# Mutating a minibinder against peptidoglycan-associated lipoprotein

The target was peptidoglycan-associated lipoprotein from Alphaproteobacteria.

Target sequence: MNLIRPLAFGLMALGLAACSTNTPETTSVAPAPQSLDPSSVAYFNAEVGDRVFFGTDRSTLDVEAQSTLRRQAAWLLDNPTRTAVIEGHADERGTREYNLALGARRASAVRNFLVAEGVPAGRLSSVTFGKERPEALCSAESCWSLNRRGVTVMTDGPTS

Starting binder: NELEELSEKLLKLAKIYMEYYDYFKKKGDPKMAKIAFKMFSLAADDRDLVDDELEYLKEQAEKQ

In silico complex, binder last:
Amino acid sequence: MNLIRPLAFGLMALGLAACSTNTPETTSVAPAPQSLDPSSVAYFNAEVGDRVFFGTDRSTLDVEAQSTLRRQAAWLLDNPTRTAVIEGHADERGTREYNLALGARRASAVRNFLVAEGVPAGRLSSVTFGKERPEALCSAESCWSLNRRGVTVMTDGPTS
Amino acid sequence: NELEELSEKLLKLAKIYMEYYDYFKKKGDPKMAKIAFKMFSLAADDRDLVDDELEYLKEQAEKQ
Repeated sequence: MNLIRPLAFGLMALGLAACSTNTPETTSVAPAPQSLDPSSVAYFNAEVGDRVFFGTDRSTLDVEAQSTLRRQAAWLLDNPTRTAVIEGHADERGTREYNLALGARRASAVRNFLVAEGVPAGRLSSVTFGKERPEALCSAESCWSLNRRGVTVMTDGPTS
Repeated sequence: NELEELSEKLLKLAKIYMEYYDYFKKKGDPKMAKIAFKMFSLAADDRDLVDDELEYLKEQAEKQ
């Protein structure tokens, strides 16, 4: 007997000629999706979003990036022992030195936004990788758009 | 429009100063490299102001 009476016939149906058995769920039933601990890095990466993206030759934050960073800031404020490194990245186009500087500006833009949202500055540092750490390795916009990014990487906590 | 043209000009200027930075780094002239990097940073800061305004105008147009 379902508590919700829609005609959705599930495995709970009793006495009907369902093709499935009422076996214990220990061996043959897919496990329920596991919920992530909201304070974990896995939760941060999966549910908050660890990265934002940039336009070509830009270090300004668009509305989607700002939305993600507000979620990151809220999570960091809810988890006050966490510290993070903000990584700045570029796509392959242009010189190494230009892309190091562009990555640095991207990391700084992300860090400054999080500080403006209330994250204590001492919890955040930044680094640039320029074009040296690509996410995707093709010479097309489908890869370049994934490489133009700022990534918030949790570093440690006192009791992790 | 004129803001897009200004943004492009500021990008070109920033890239020129980055070329000077790279040149003076390779030459082993840290004083001139520091000056070139400062000039790059100023041009990039000005461009960020223009690009922030372009993003705001884009967002306003999408709300219509």

Every structure and binding outcome here was computed, not measured.

## Arg47Ile and Asp48Leu

When Arg47Ile and Asp48Leu were modeled, the complex was greatly destabilized relative to the starting design, the first baseline. On binder helix 2, Arg47 had hydrogen-bonded to the backbone of target Asp57, while Asp48 had hydrogen-bonded to target Ser59 and formed a salt bridge with Arg105. Hydrocarbon side chains can do neither, which may explain why the mutant could not be placed reliably.

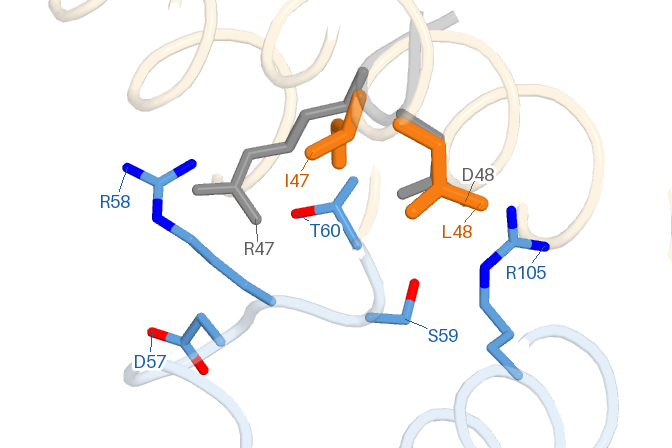
Asp48Leu and Arg47Ile overlaid on the earlier pose near target Asp57, Ser59 and Arg105, with old side chains gray, new ones orange and target residues blue. These views use one predicted model apiece and draw its polar contacts as dashes; a bond that most other predictions lack is treated as absent in the text.

## Ala44Pro and Asp51Thr

Introducing Ala44Pro and Asp51Thr sharply lowered predicted affinity and left the binding geometry uncertain. Ala44 had rested against target Arg105 and hydrogen-bonded to it through the backbone, and Asp51 had formed a salt bridge with target Arg58. Proline may have distorted helix 2, and threonine lacked the charge for that bridge.

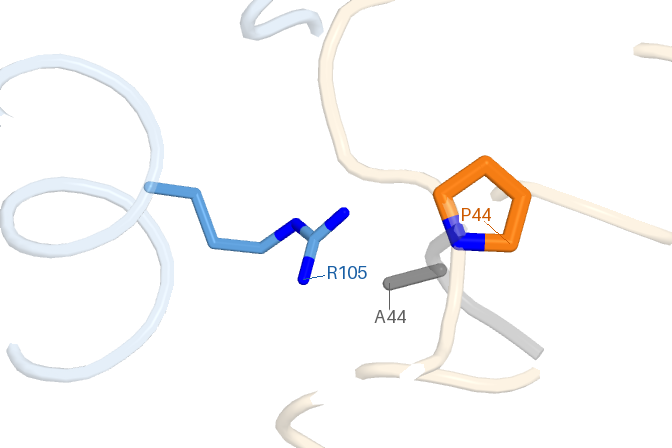
Ala44Pro overlaid on the earlier pose beside target Arg105.

## Leu11Met and Ser41Glu

The next mutant, Leu11Met with Ser41Glu, bound far more weakly in the prediction. Leu11 on helix 1 had lain against target Asp57, while Ser41 on helix 2 had only grazed target Arg105. Glutamate might seem a natural partner for arginine, but no dependable arrangement emerged, and the old contacts did not explain the loss.

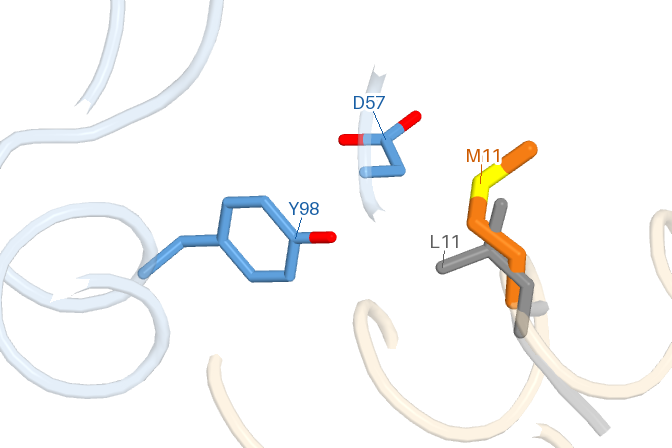
Leu11Met with target Asp57 and Tyr98.

## Lys15Asp and Asp48Glu

The modeling suggested that Lys15Asp with Asp48Glu loosened binding greatly, leaving no trustworthy structure. Lys15 had formed a salt bridge with target Asp57 and leaned on Tyr98, so reversing its charge probably introduced repulsion. Glu48 kept its charge, but its extra length may have fitted poorly between target Ser59 and Arg105.

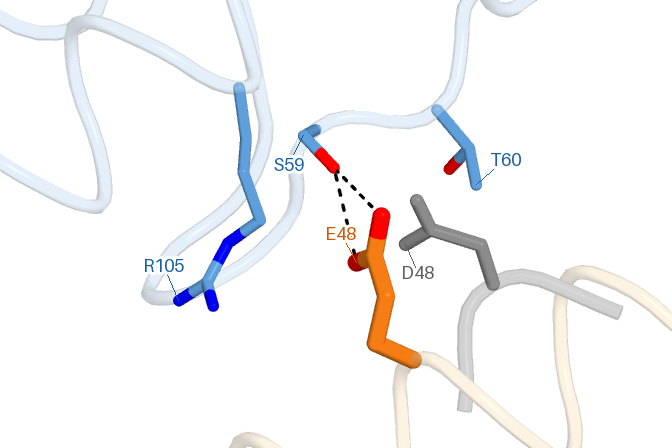
Asp48Glu with target Ser59, Thr60 and Arg105.

## Asp52Glu

Incorporating Asp52Glu was predicted to boost affinity. This helix 2 residue only brushed target Thr60 both before and after, so contacts did not account for the gain. Glutamate generally favors helices more than aspartate does and may have steadied the binder. The mutant became the baseline.

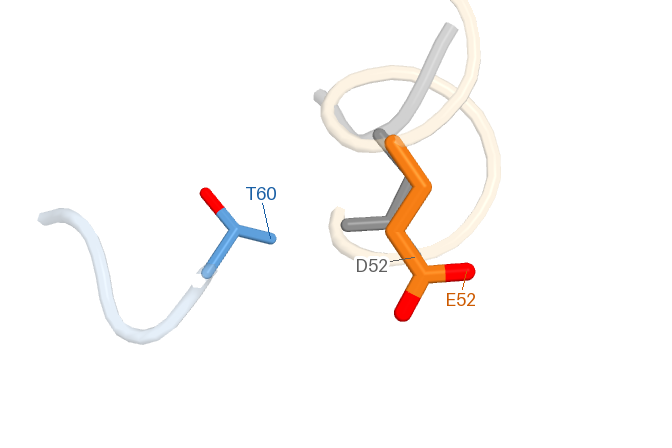
Asp52Glu beside target Thr60.

## Leu11Tyr and Arg47Lys

When Leu11Tyr and Arg47Lys were modeled, the complex was severely destabilized and its geometry became doubtful. Tyrosine may have been too bulky for Leu11's place against target Asp57. Lysine kept the positive charge but lacked the branched guanidinium group of Arg47, which had bonded to that same residue's backbone. The baseline stood.

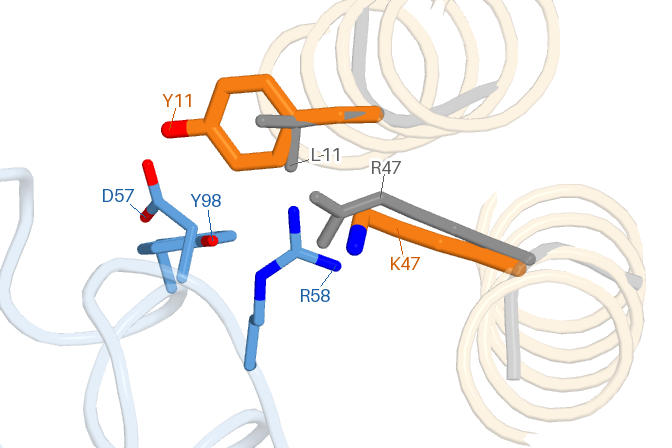
Leu11Tyr and Arg47Lys overlaid on the earlier pose near target Asp57, Arg58 and Tyr98.

## Met18Phe and Phe40Tyr

Introducing Met18Phe and Phe40Tyr raised predicted affinity. On helix 1, Phe18 kept methionine's contacts with target Glu97 and Tyr98 and also reached Ala101. Opposite it on helix 2, Phe40 had touched target Tyr98, Ala101 and Arg105, whereas Tyr40 retained only Ala101. The two rings may together have covered this target helix better, though neither was tested alone. Both joined the baseline.

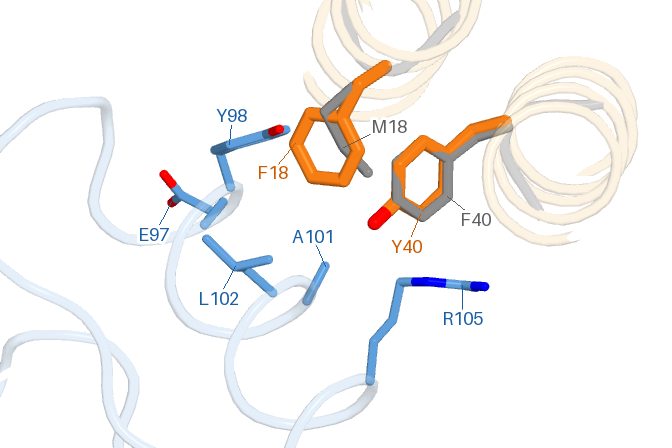
Met18Phe and Phe40Tyr near target Glu97, Tyr98, Ala101 and Arg105, with the old binder overlaid on the new pose.

## Leu11Asn and Asp22Leu

The combination of Leu11Asn and Asp22Leu improved computed binding. Where Leu11 had lain against target Asp57, Asn11 hydrogen-bonded to and rested on Arg58. Leu22 nestled against target Glu97 without the like-charge repulsion of Asp22.

Elsewhere, binder Ser7 and Tyr21 gained hydrogen bonds to target Arg58 and Glu97 respectively, and Lys15 settled against Asp57. These gains apparently outweighed the loss of Ala44's backbone bond to target Arg105 and Asp48's contact with Thr60. Both mutations were carried forward.

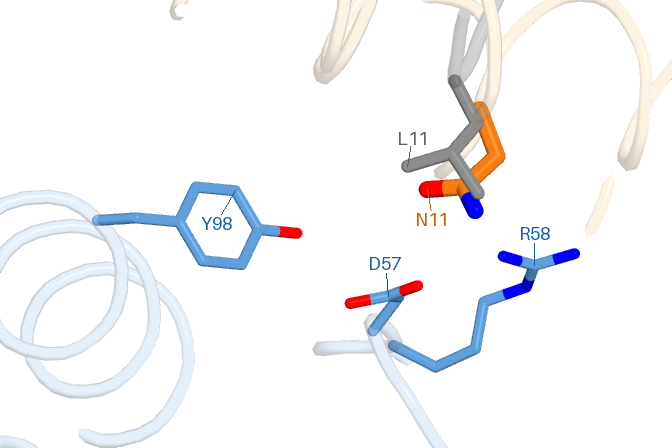
Leu11Asn with target Asp57, Arg58 and Tyr98.

## Asn11Ala and Tyr21His

The modeled complex suggested that Asn11Ala with Tyr21His loosened binding. Ala11 gave up the hydrogen bond to target Arg58 and only skimmed Asp57. The shorter His21 made no lasting contact where tyrosine had bonded to target Glu97. Binder Arg47 gained a salt bridge with target Asp57, apparently too little to compensate, and the baseline was retained.

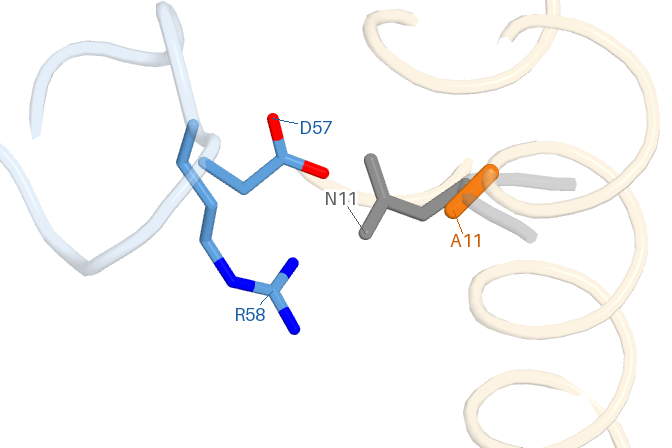
Asn11Ala with target Asp57 and Arg58.

## Glu8Asp and Phe18Leu

Incorporating Glu8Asp and Phe18Leu was predicted to reduce affinity drastically, with no clear binding mode. Glu8 had formed a salt bridge with target Arg58, and Phe18 had spanned target Glu97, Tyr98 and Ala101. Both replacements were smaller residues of similar character, suggesting that reach or shape mattered at one or both sites.

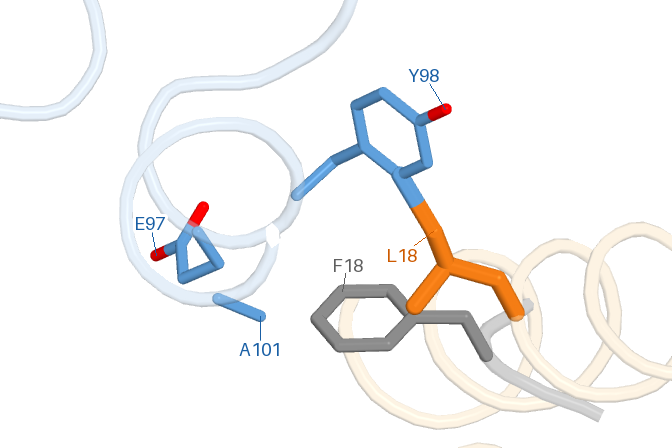
Phe18Leu with target Glu97, Tyr98 and Ala101.

## Asp45Phe and Asp48Tyr

When Asp45Phe and Asp48Tyr were modeled, the complex was strongly destabilized and could not be reliably assembled. Both binder aspartates had formed salt bridges with target Arg105. Aromatic rings can stack against arginine, but here they probably could not replace the charge pairing and may have crowded the site.

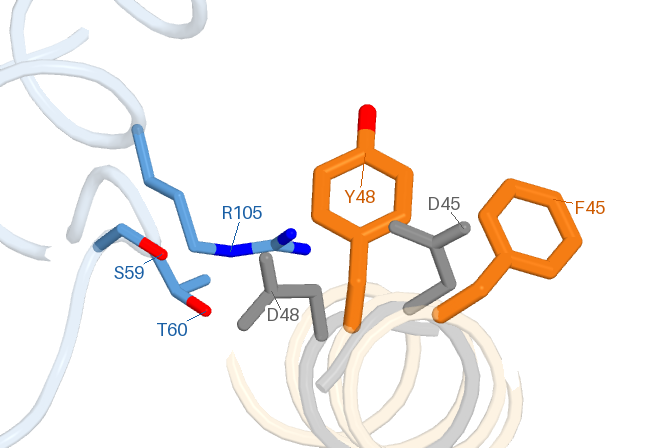
Asp48Tyr and Asp45Phe overlaid on the earlier pose near target Ser59, Thr60 and Arg105.

## Tyr20Lys and Ser41Ala

Introducing Tyr20Lys and Ser41Ala lowered predicted affinity. Binder position 20 had no persistent target contact with either side chain, and Ala41, like serine, merely grazed target Arg105. The contacts left the decline unexplained.

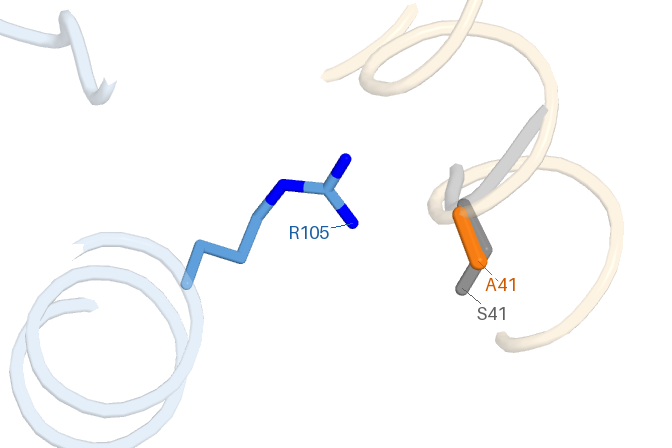
Ser41Ala beside target Arg105.

## Glu53Gln

The single mutation Glu53Gln greatly worsened computed binding. Neither side chain at this helix 2 position consistently reached the target, yet Tyr21, on the other binder helix, lost its hydrogen bond and packing with target Glu97. Removing the charge may have shifted the binder indirectly, though the route was unclear.

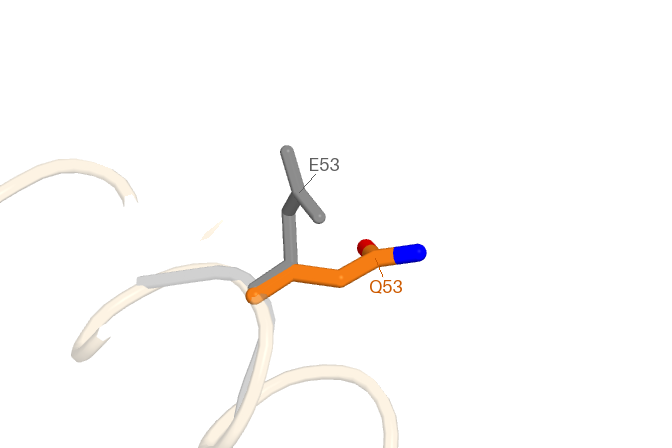
Glu53Gln with the old binder overlaid on the new pose and no target residue close enough to draw.

## Arg47Val and Asp51Pro

The modeling suggested that Arg47Val with Asp51Pro loosened binding severely, leaving the binder's position unresolved. In the baseline, Arg47 hydrogen-bonded to target Ser59 and the Asp57 backbone, while Asp51 paired with target Arg58 and hydrogen-bonded to Thr60. Neither new side chain could supply these bonds, and proline probably disrupted helix 2 as well.

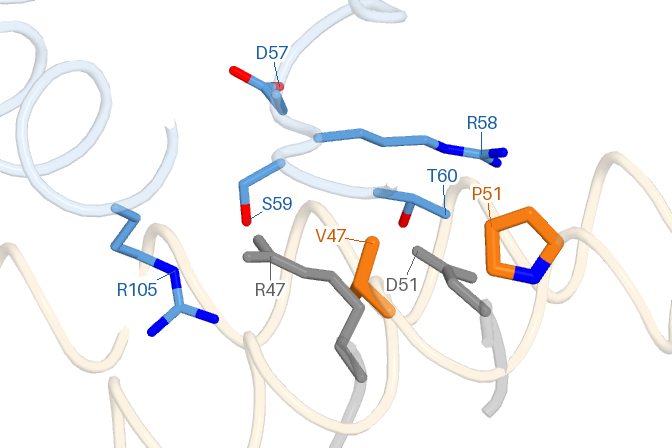
Arg47Val and Asp51Pro with target Asp57, Arg58, Ser59, Thr60 and Arg105.

## Leu42Lys

Incorporating Leu42Lys was predicted to reduce affinity. Position 42 on helix 2 stayed out of regular contact with the target, and the only interface change was added packing of binder Lys25 against target Glu97. That did not explain the result, so the leucine may instead have supported the binder's own fold.

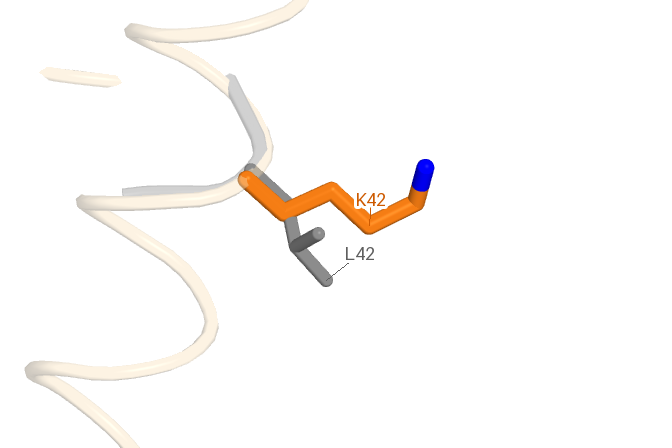
Leu42Lys, with no target residue close enough to draw.

## Ser7Gln

When Ser7Gln was modeled, the complex was greatly destabilized. Ser7 had hydrogen-bonded to target Arg58, whereas Gln7 found no stable partner. Binder Glu8 and Asn11 also lost their hold on Arg58, which instead formed a salt bridge with binder Glu55. The longer side chain seemed to have displaced the arginine from its polar cradle on helix 1.

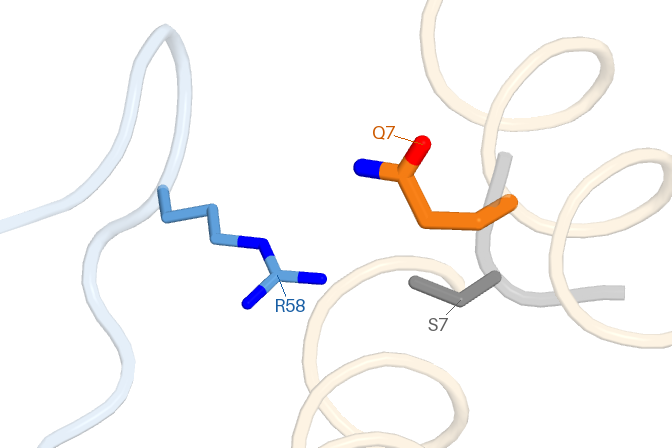
Ser7Gln beside target Arg58.

## The final design

The best design carried Leu11Asn, Met18Phe, Asp22Leu, Phe40Tyr and Asp52Glu. It was predicted to bind far better than the starting binder, through a confidently modeled interface.

Final binder: NELEELSEKLNKLAKIYFEYYLYFKKKGDPKMAKIAFKMYSLAADDRDLVDEELEYLKEQAEKQ

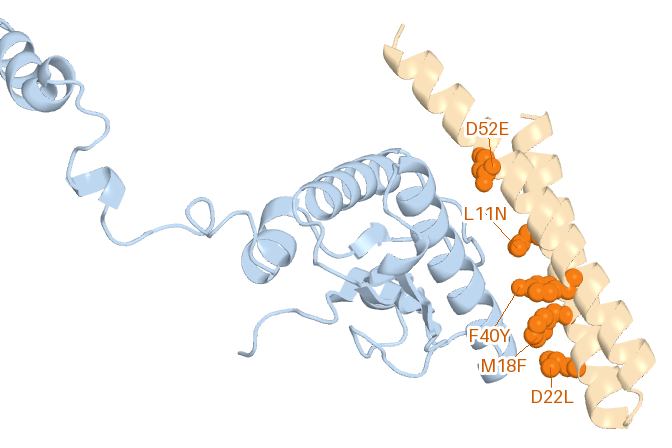
The whole final complex, with the target pale blue, the binder pale orange and side chains that differ from the start as orange spheres.

## What this target wants from a binder

Along the target loop from Asp57 to Thr60, the predictions favored closely fitted polar side chains. Binder Ser7, Glu8, Asn11 and Asp51 surrounded target Arg58, with the clearest evidence for a small serine at position 7. Binder Lys15 supplied a positive charge for target Asp57, and Arg47 bonded to the loop. Target Arg105 was best served by the short acidic Asp45 and Asp48.

On the target helix bearing Glu97, Tyr98 and Ala101, the predictions favored aromatic rings at binder positions 18 and 40. Around target Glu97, they favored a hydrogen-bonding Tyr21, a positive Lys25 and an uncharged Leu22. Most of these preferences came from paired mutations or contacts alone, so individual contributions remained uncertain.

The predictions argued against proline in helix 2, hydrophobic replacements for the charged anchors and an acidic residue at binder position 15. Even conservative swaps at positions 47 and 48 appeared only in mutants that fared badly. Away from the interface, they favored keeping binder Leu42 and Glu53 and using glutamate at position 52, showing that residues with little or no target contact could still shape predicted binding.